# Shaping a minibinder against a bS18 acetyltransferase

A methionine sits in a loop of the target, offering a flexible, nonpolar side chain for a binder's helices to gather around. The neighbouring strands mix aromatic, aliphatic and acidic residues. The target is [ribosomal protein bS18]-alanine N-acetyltransferase from Lachnospiraceae, and its partner is a 65-residue minibinder.

Target sequence: MIIRGMKESDLMPLYALEEKCFCPSDRWSMADIRKAYDLEHFFVLVAEQEKKICGYCIVYAVMDSADIGKIAVAPEARGQGIAGELLEKLWEVCAERGIKDVILEVRASNDAARCLYTKYGFETISLRKDYYKEPLEHGLTMQKKLP

Starting binder: MVEAYGYEFTEEEYREIEEHVEEVLAAGSKEAIKEKLFSYRDEKGFKKASPAYVVLASLVMEALQ

Predicted structure:
């Protein structure tokens, strides 16, 4: 398995995973993913297994803080530690960029994601009332401070 | 129409973004500015990584250089 930066040819497979992983109200459009590939303040990590994309992470850096916009693993590839490997590669990229913390939002009901983030050193720092729509749900803001 | 960071806005929309840039920079310290940008993701109807938020944050970062 390889964790690497996104190539332009990854756009269609990546959007296919976005559709598999997120409900319509939570999805980024293909155009949004394209902008994340094109713009220097975004970076996109891809997990590739036997030349097939099985996961990705879209990150936006603001000042010395990184914001995980998306992180996903293909349903058929879950349970193999792929999300953790994406996060570990993210720490390396963050160090190269001088980033001091990583922030994300997660649905309060998403116990699996919350457990994963806690394992990787994220802590809940706030509650965002009714942050998610369809269904309506609170979001949790979680933060990991980097060395 | 105004183009910024690959997005298009009406002149009115872009002017509103510029006003928000001024408000954010007026917070003063880098920490206060960071907190203000964070609040825009919820309180002003911006979504993280939305066109308006991306441009707002990018303009703020350029001003701090």
């Amino acid at each position: 398995m390889i964790i690497r930066g996104m190539k332009e040819s990854d756009l269609m497979p990546l959007y296919a995973l976005e559709e598999k992983c997120f409900c319509p109200s939570d999805r980024w459009s293909m155009a949004d993913i394209r902008k994340a590939y094109d713009l220097e303040h975004f970076f996109v990590l891809v997990a590739e297994q036997e030349k097939k994309i099985c996961g990705y992470c879209i990150v936006y850096a603001v000042m010395d803080s990184a914001d995980i916009g998306k992180i996903a693993v293909a349903p058929e590839a879950r349970g193999q530690g792929i999300a953790g490997e994406l996060l570990e590669k993210l720490w390396e990229v963050c160090a190269e960029r001088g980033i001091k913390d990583v922030i994300l939002e997660v649905r309060a009901s998403n116990d699996a994601a919350r457990c994963l983030y806690t394992k990787y050193g994220f802590e809940t720092i706030s509650l965002r009332k009714d942050y998610y729509k369809e269904p309506l749900e609170h979001g949790l803001t979680m933060q990991k401070k980097l060395p | 129409m105004v183009e910024a960071y690959g997005y298009e806005f009406t002149e009115e929309e872009y002017r509103e973004i510029e006003e928000h840039v001024e408000e954010v920079l007026a917070a003063g310290s880098k920490e206060a500015i960071k907190e203000k940008l964070f609040s825009y993701r919820d309180e002003k109807g911006f979504k993280k990584a939305s066109p308006a938020y991306v441009v707002l944050a990018s303009l703020v970062m350029e001003a701090l250089q």

Every structure and effect here comes from computational prediction, with nothing measured in a laboratory.

At the start, binder helices 2 and 3 surround that methionine, target Met63, while binder Arg41 and Lys48 form salt bridges with target Asp67 and Glu105. Each variant is built on, and compared with, the best design so far, called the working design.

## Helix 2 and the target's strands

The first swap, D42E, lengthens a helix 2 aspartate that pairs with target Arg128 and rests against target Tyr131. Predicted affinity holds about level, so the aspartate stays. The glutamate only grazes target Ser126, Arg128 and Thr141, suggesting that the salt bridge is dispensable or offset by new contacts elsewhere.

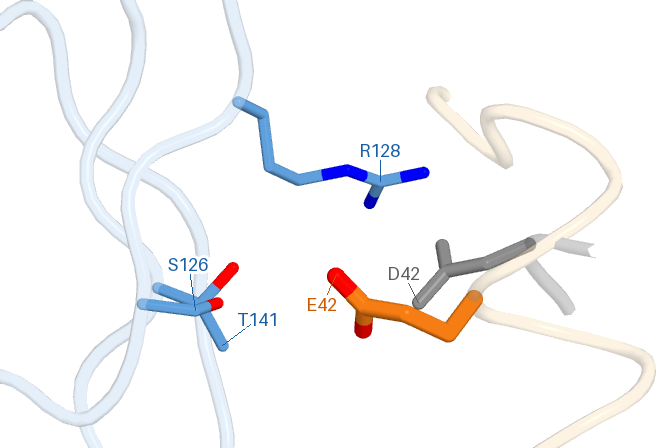
D42E, with the old side chain in gray laid onto the new pose, the new one in orange, and target Ser126, Arg128 and Thr141 in blue. These views use one predicted model apiece and draw its polar contacts as dashes; only those that persist from model to model count as bonds in the text.

Y5T/F38A removes two binder rings: loop residue Tyr5, which brushes target Leu39, and helix 2's Phe38, which lies on target Ile103. The variant comes out behind in the prediction and is dropped. It cannot be placed reliably on the target; lost hydrophobic contact is a plausible cause, though either swap could be responsible.

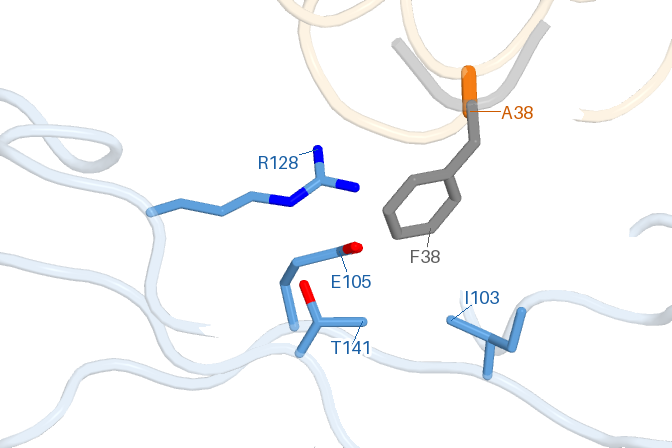
F38A beside target Ile103, Glu105, Arg128 and Thr141.

D42I/S50F replaces the aspartate paired with target Arg128 and a helix 3 serine that has no steady partner. Predicted affinity rises sharply, and this becomes the working design. The binder shifts, Ile42 makes a backbone hydrogen bond with target Arg128, and binder Tyr5 settles onto target Leu39. The new phenylalanine has no consistent contact in this model, so the gain may reflect the altered seating, with neither swap isolated.

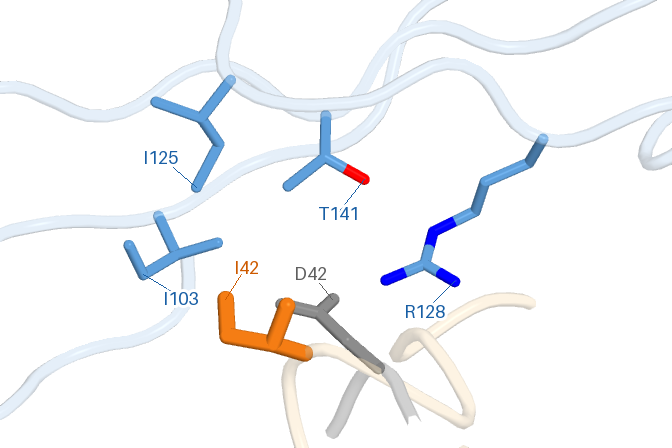
D42I near target Ile103, Ile125 and Arg128, with the old binder laid onto the new pose.

## Helix 3 and target Tyr60

S58D puts a carboxylate where a helix 3 serine skims target His41 and Tyr60. The variant comes out ahead in the prediction and is carried forward. Asp58 hydrogen-bonds to both residues, probably because it reaches farther than serine and offers two acceptor oxygens.

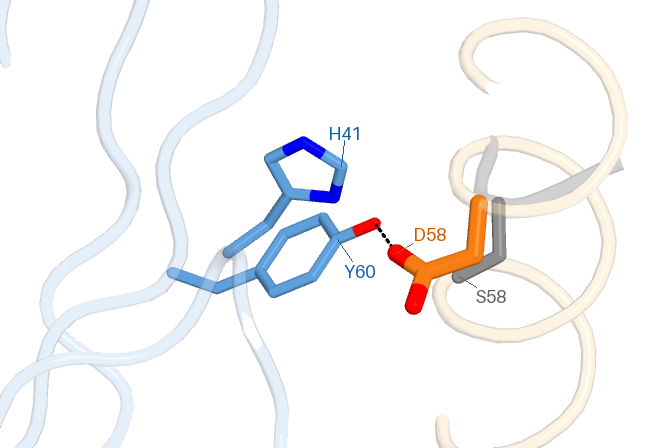
S58D with target His41 and Tyr60.

F50V/A57E alters two helix 3 residues: Phe50, which now rests on target Trp28 and Asp32, and Ala57, which meets target Tyr60 and Val62. Predicted affinity falls steeply, and neither swap is kept. The valine only brushes target Phe42, while the glutamate retains alanine's contacts and hydrogen-bonds to target Tyr60. Lost aromatic packing or the cost of partly burying a charge may outweigh that bond.

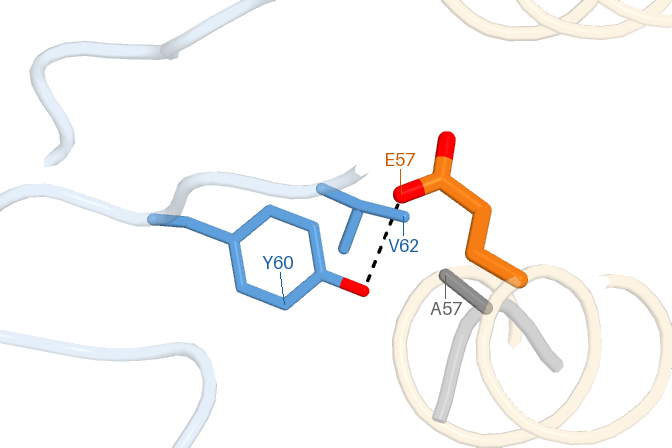
A57E with target Tyr60 and Val62.

## The end of helix 2 and the following loop

F46N/K48I changes binder Phe46, which covers target Tyr60, Asp67 and Gly69, and loop residue Lys48, now lying against target Tyr131. This variant comes out far behind in the prediction. The pose moves, the asparagine finds no lasting partner, and the isoleucine makes a backbone hydrogen bond with target Arg128. A small polar group probably replaces the ring poorly, although its effect is not isolated.

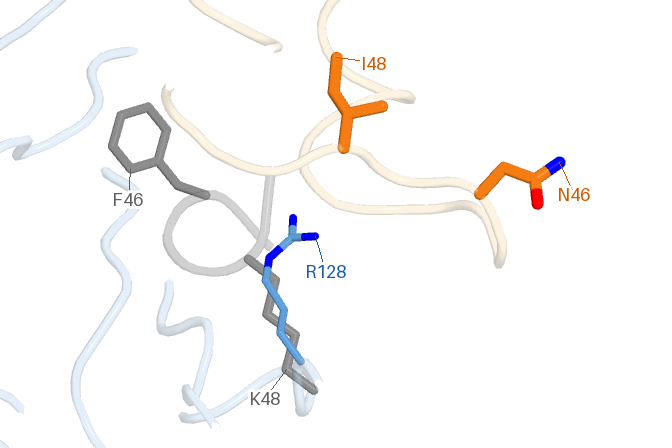
F46N/K48I near target Arg128, with the old binder overlaid on the new pose.

In R41K/K48L, the binder exchanges the arginine bonded to target Ser65 and Asp67, along with the lysine on target Tyr131. There is a large fall in predicted affinity. Lys41 preserves the arginine's interactions, but Leu48 leaves target Tyr131 and scarcely reaches target Arg128. The cost could lie in that loop or in lysine's more limited hydrogen-bonding geometry.

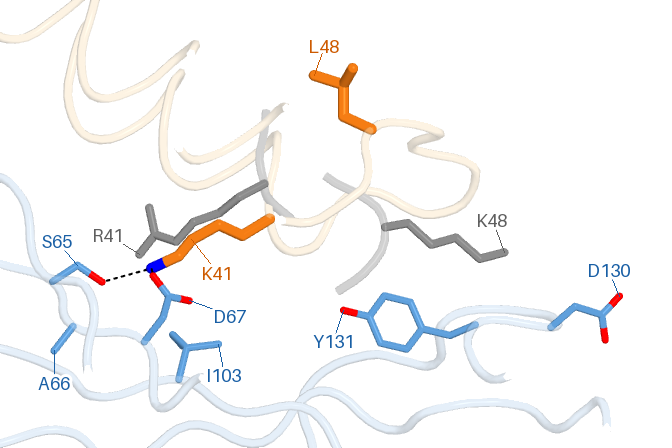
R41K/K48L among target Ser65, Asp67, Ile103 and Tyr131.

## The rim and the helical faces

Y5H/L64Y, again built on the Asp58 design, replaces the loop tyrosine on target Leu39 and a helix 3 leucine grazing target Met63. The prediction puts it far behind. The histidine still meets target Leu39, and the new tyrosine finds no stable contact. Binder Asp58 loses its bond to target His41, hinting at an indirect cost.

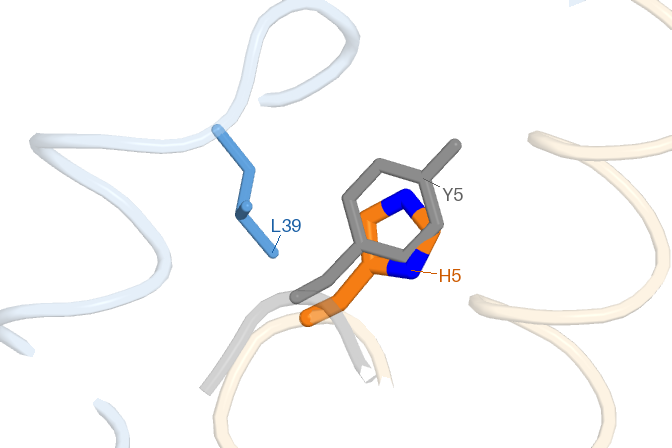
Y5H next to target Leu39.

V54W/M61F enlarges two helix 3 residues: Val54, on target Phe42 and Tyr60, and Met61, on target His41, Val62 and Met63. Predicted affinity falls a long way. Both rings keep those partners, but binder Ile33 leaves target Met63 and binder Tyr7 leaves target Leu39. Extra bulk may be propping the surfaces apart.

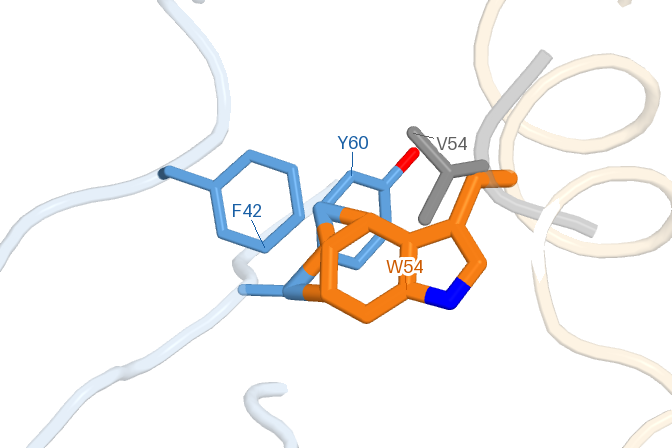
V54W with target Phe42 and Tyr60.

R41M puts a neutral side chain in place of the binder arginine that engages target Ser65 and Asp67. The variant lands far behind in the prediction, and no dependable pose emerges. Methionine cannot form the salt bridge, so this single swap suggests that the arginine's charged, hydrogen-bonding tip helps locate the binder.

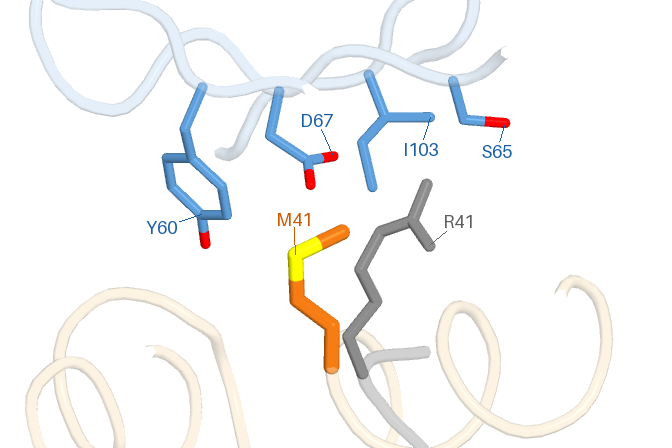
R41M amid target Tyr60, Ser65, Asp67 and Ile103.

K44W/V54F introduces rings at binder Lys44, in glancing contact with target Arg128 and Tyr131, and binder Val54, on target Phe42 and Tyr60. Predicted affinity falls heavily. The tryptophan makes a backbone hydrogen bond with target Arg128. The phenylalanine reaches target Leu39 but loses valine's backbone bond with target Tyr60, which fits a shortage of room at position 54.

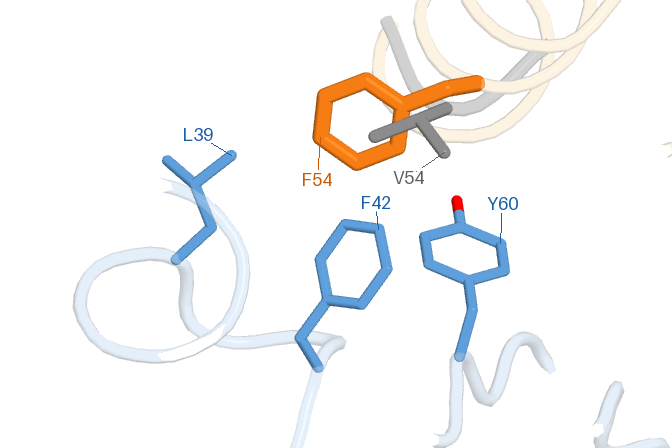
V54F with target Leu39, Phe42 and Tyr60.

K47I/D58S replaces a helix 2 lysine that lies on target Tyr131 and Tyr132 and bonds to the backbone of target Ser25. It also reverts the aspartate bonded to target His41 and Tyr60. Predicted affinity is essentially unchanged, so the working design keeps Lys47 and Asp58. The isoleucine retains the tyrosine contacts and adds packing against target Glu105, perhaps offsetting the hydrogen bonds that serine gives up.

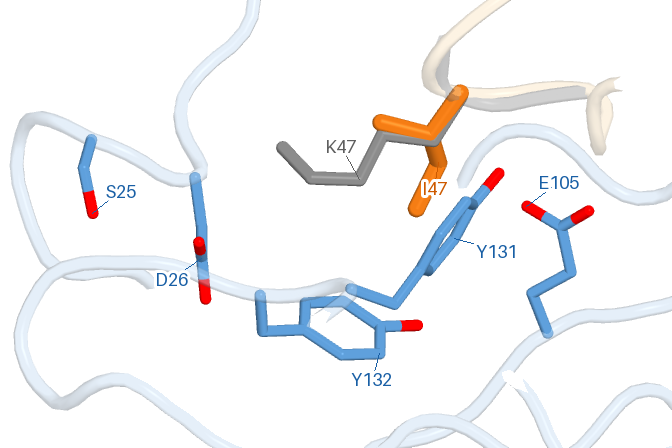
K47I with target Ser25, Glu105, Tyr131 and Tyr132.

## Helix 1

H20I changes a binder histidine that has no regular contact with the target. The variant comes out far behind in the prediction. Isoleucine makes no steady contact either, yet binder Ile33 loses target Met63 and binder Gly45 loses its backbone bond with target Tyr131. Direct contacts do not explain this; altered packing within the binder is one possibility.

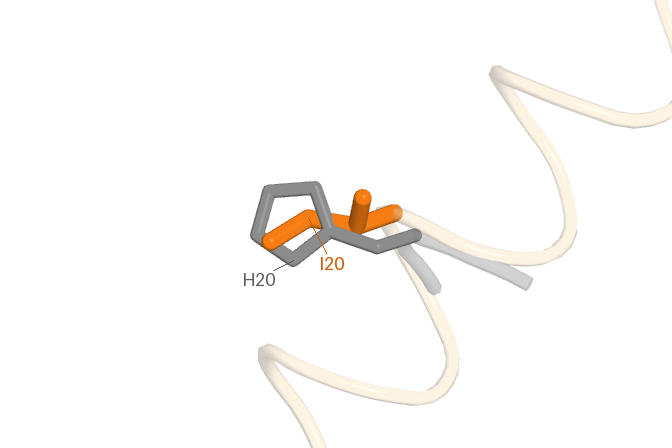
H20I, with no target residue near enough to draw.

## Helix 2 and the binder's loops

R41N/K48L shortens the binder residue bridging to target Asp67 and replaces the lysine on target Tyr131. Predicted affinity falls sharply. In a shifted pose, both new residues make backbone bonds with target Arg128. Asparagine hydrogen-bonds to target Asp67 but cannot balance its charge, which may contribute.

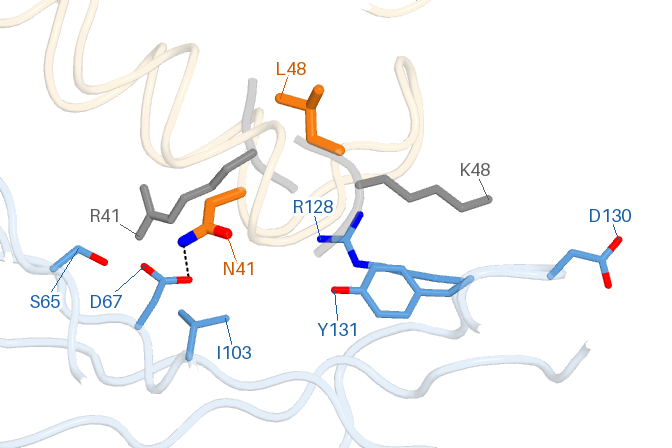
R41N/K48L with target Ser65, Asp67, Arg128 and Tyr131.

L37K/K48F adds a charge at binder Leu37, lightly touching target Val62 and Met63, and a ring at binder Lys48, beside target Tyr131. The pair ends up far behind in the prediction. No trustworthy pose is available, but lysine plausibly suits those nonpolar neighbours of position 37 poorly.

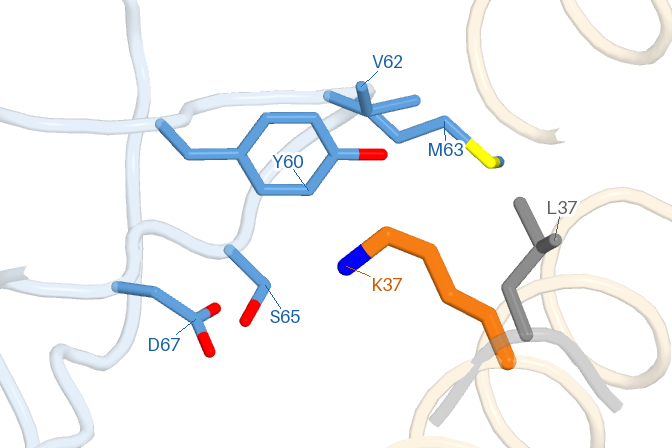
L37K near target Tyr60, Val62, Met63 and Asp67.

Y5V/K48M replaces the binder's tyrosine on target Leu39 and its lysine on target Tyr131. A steep fall in predicted affinity follows. Both new side chains only skim the target, and binder Ile42 trades its backbone bond with target Arg128 for one with target Ser126. Looser contact at both loops may be the cause.

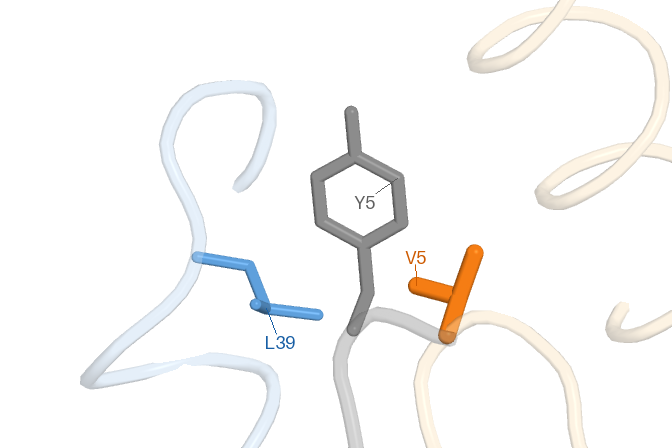
Y5V next to target Leu39.

## The methionine loop and the aromatic patch

L37F/L64K changes two binder leucines at the fringe of target Met63, the first also brushing target Val62. The prediction places the variant far behind and yields no reliable pose. Crowding by the ring or a charge near the methionine could be responsible.

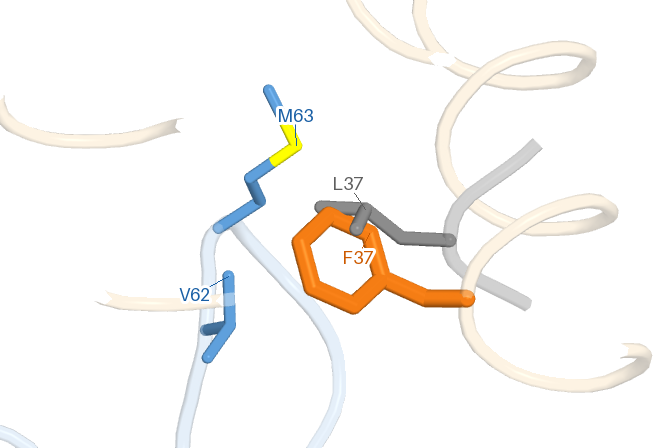
L37F with target Val62 and Met63.

V54M/A57H enlarges the helix 3 residues that together cover target Phe42, Tyr60 and Val62. Predicted affinity falls greatly. The binder shifts, and although the histidine hydrogen-bonds to target Tyr60, the methionine loses valine's backbone bond with it. This face of the helix again seems to need compact side chains.

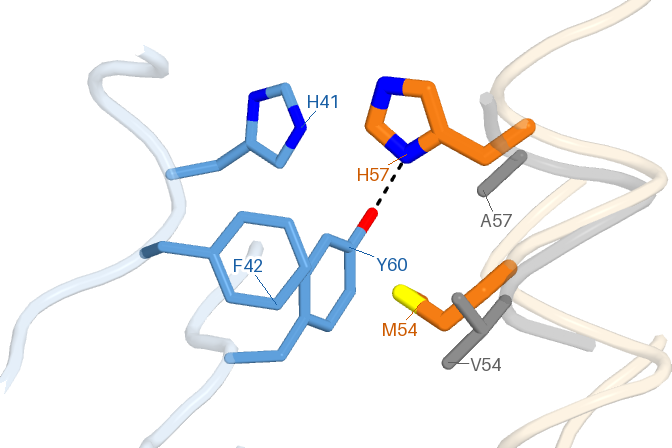
V54M/A57H with target His41, Phe42 and Tyr60, the old binder overlaid on the new pose.

F46L/K48Y replaces the binder's ring on target Tyr60, Asp67 and Gly69 and its loop lysine on target Tyr131. Predicted affinity rises, and both swaps are kept. The pose shifts, with both new residues making backbone hydrogen bonds to target Arg128. Binder Phe50 now occupies the patch that Phe46 covered, and binder Tyr5 moves onto target Trp28. The gain probably comes from this rearrangement and cannot be assigned to either swap alone.

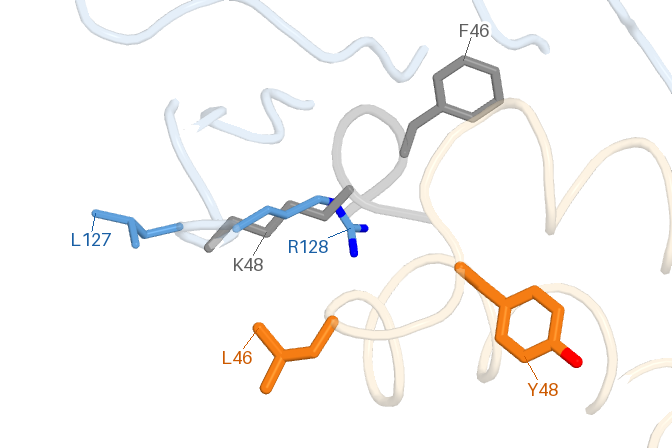
F46L/K48Y near target Leu127 and Arg128, with the old binder laid onto the new pose.

## The whole interface

The best design overall is D42I/F46L/K48Y/S50F/S58D. It comes out far ahead of the start in the prediction, and its interface is modelled with confidence.

Final binder: MVEAYGYEFTEEEYREIEEHVEEVLAAGSKEAIKEKLFSYRIEKGLKYAFPAYVVLADLVMEALQ

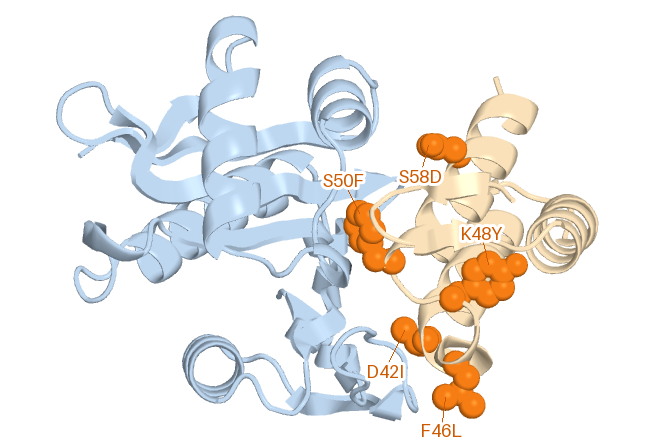
The final complex, with the target in pale blue, the binder in pale orange, and side chains that differ from the start as orange spheres.

The predictions favor an aromatic ring over target Tyr60, Asp67 and Gly69, supplied here by binder Phe50, which also reaches target Trp28 and Phe42. Other binder side chains extend the packing: Tyr5 on target Trp28, Phe38 on target Ile103, Ile42 on target Ile125, and Met61 on target Val62 and Met63. Among polar contacts, they favor binder Arg41 facing target Asp67 and Glu105, and an acceptor such as binder Asp58 beside target Tyr60.

They disfavor replacing binder Arg41 or putting isoleucine at binder position 20. Paired swaps also argue against enlarging Val54 or Ala57, shrinking Tyr5, or adding charge or bulk at Leu37 in the binder. Binder positions 46 and 48 are best considered together, since the only change at 48 that the predictions favor is tyrosine accompanied by leucine at 46.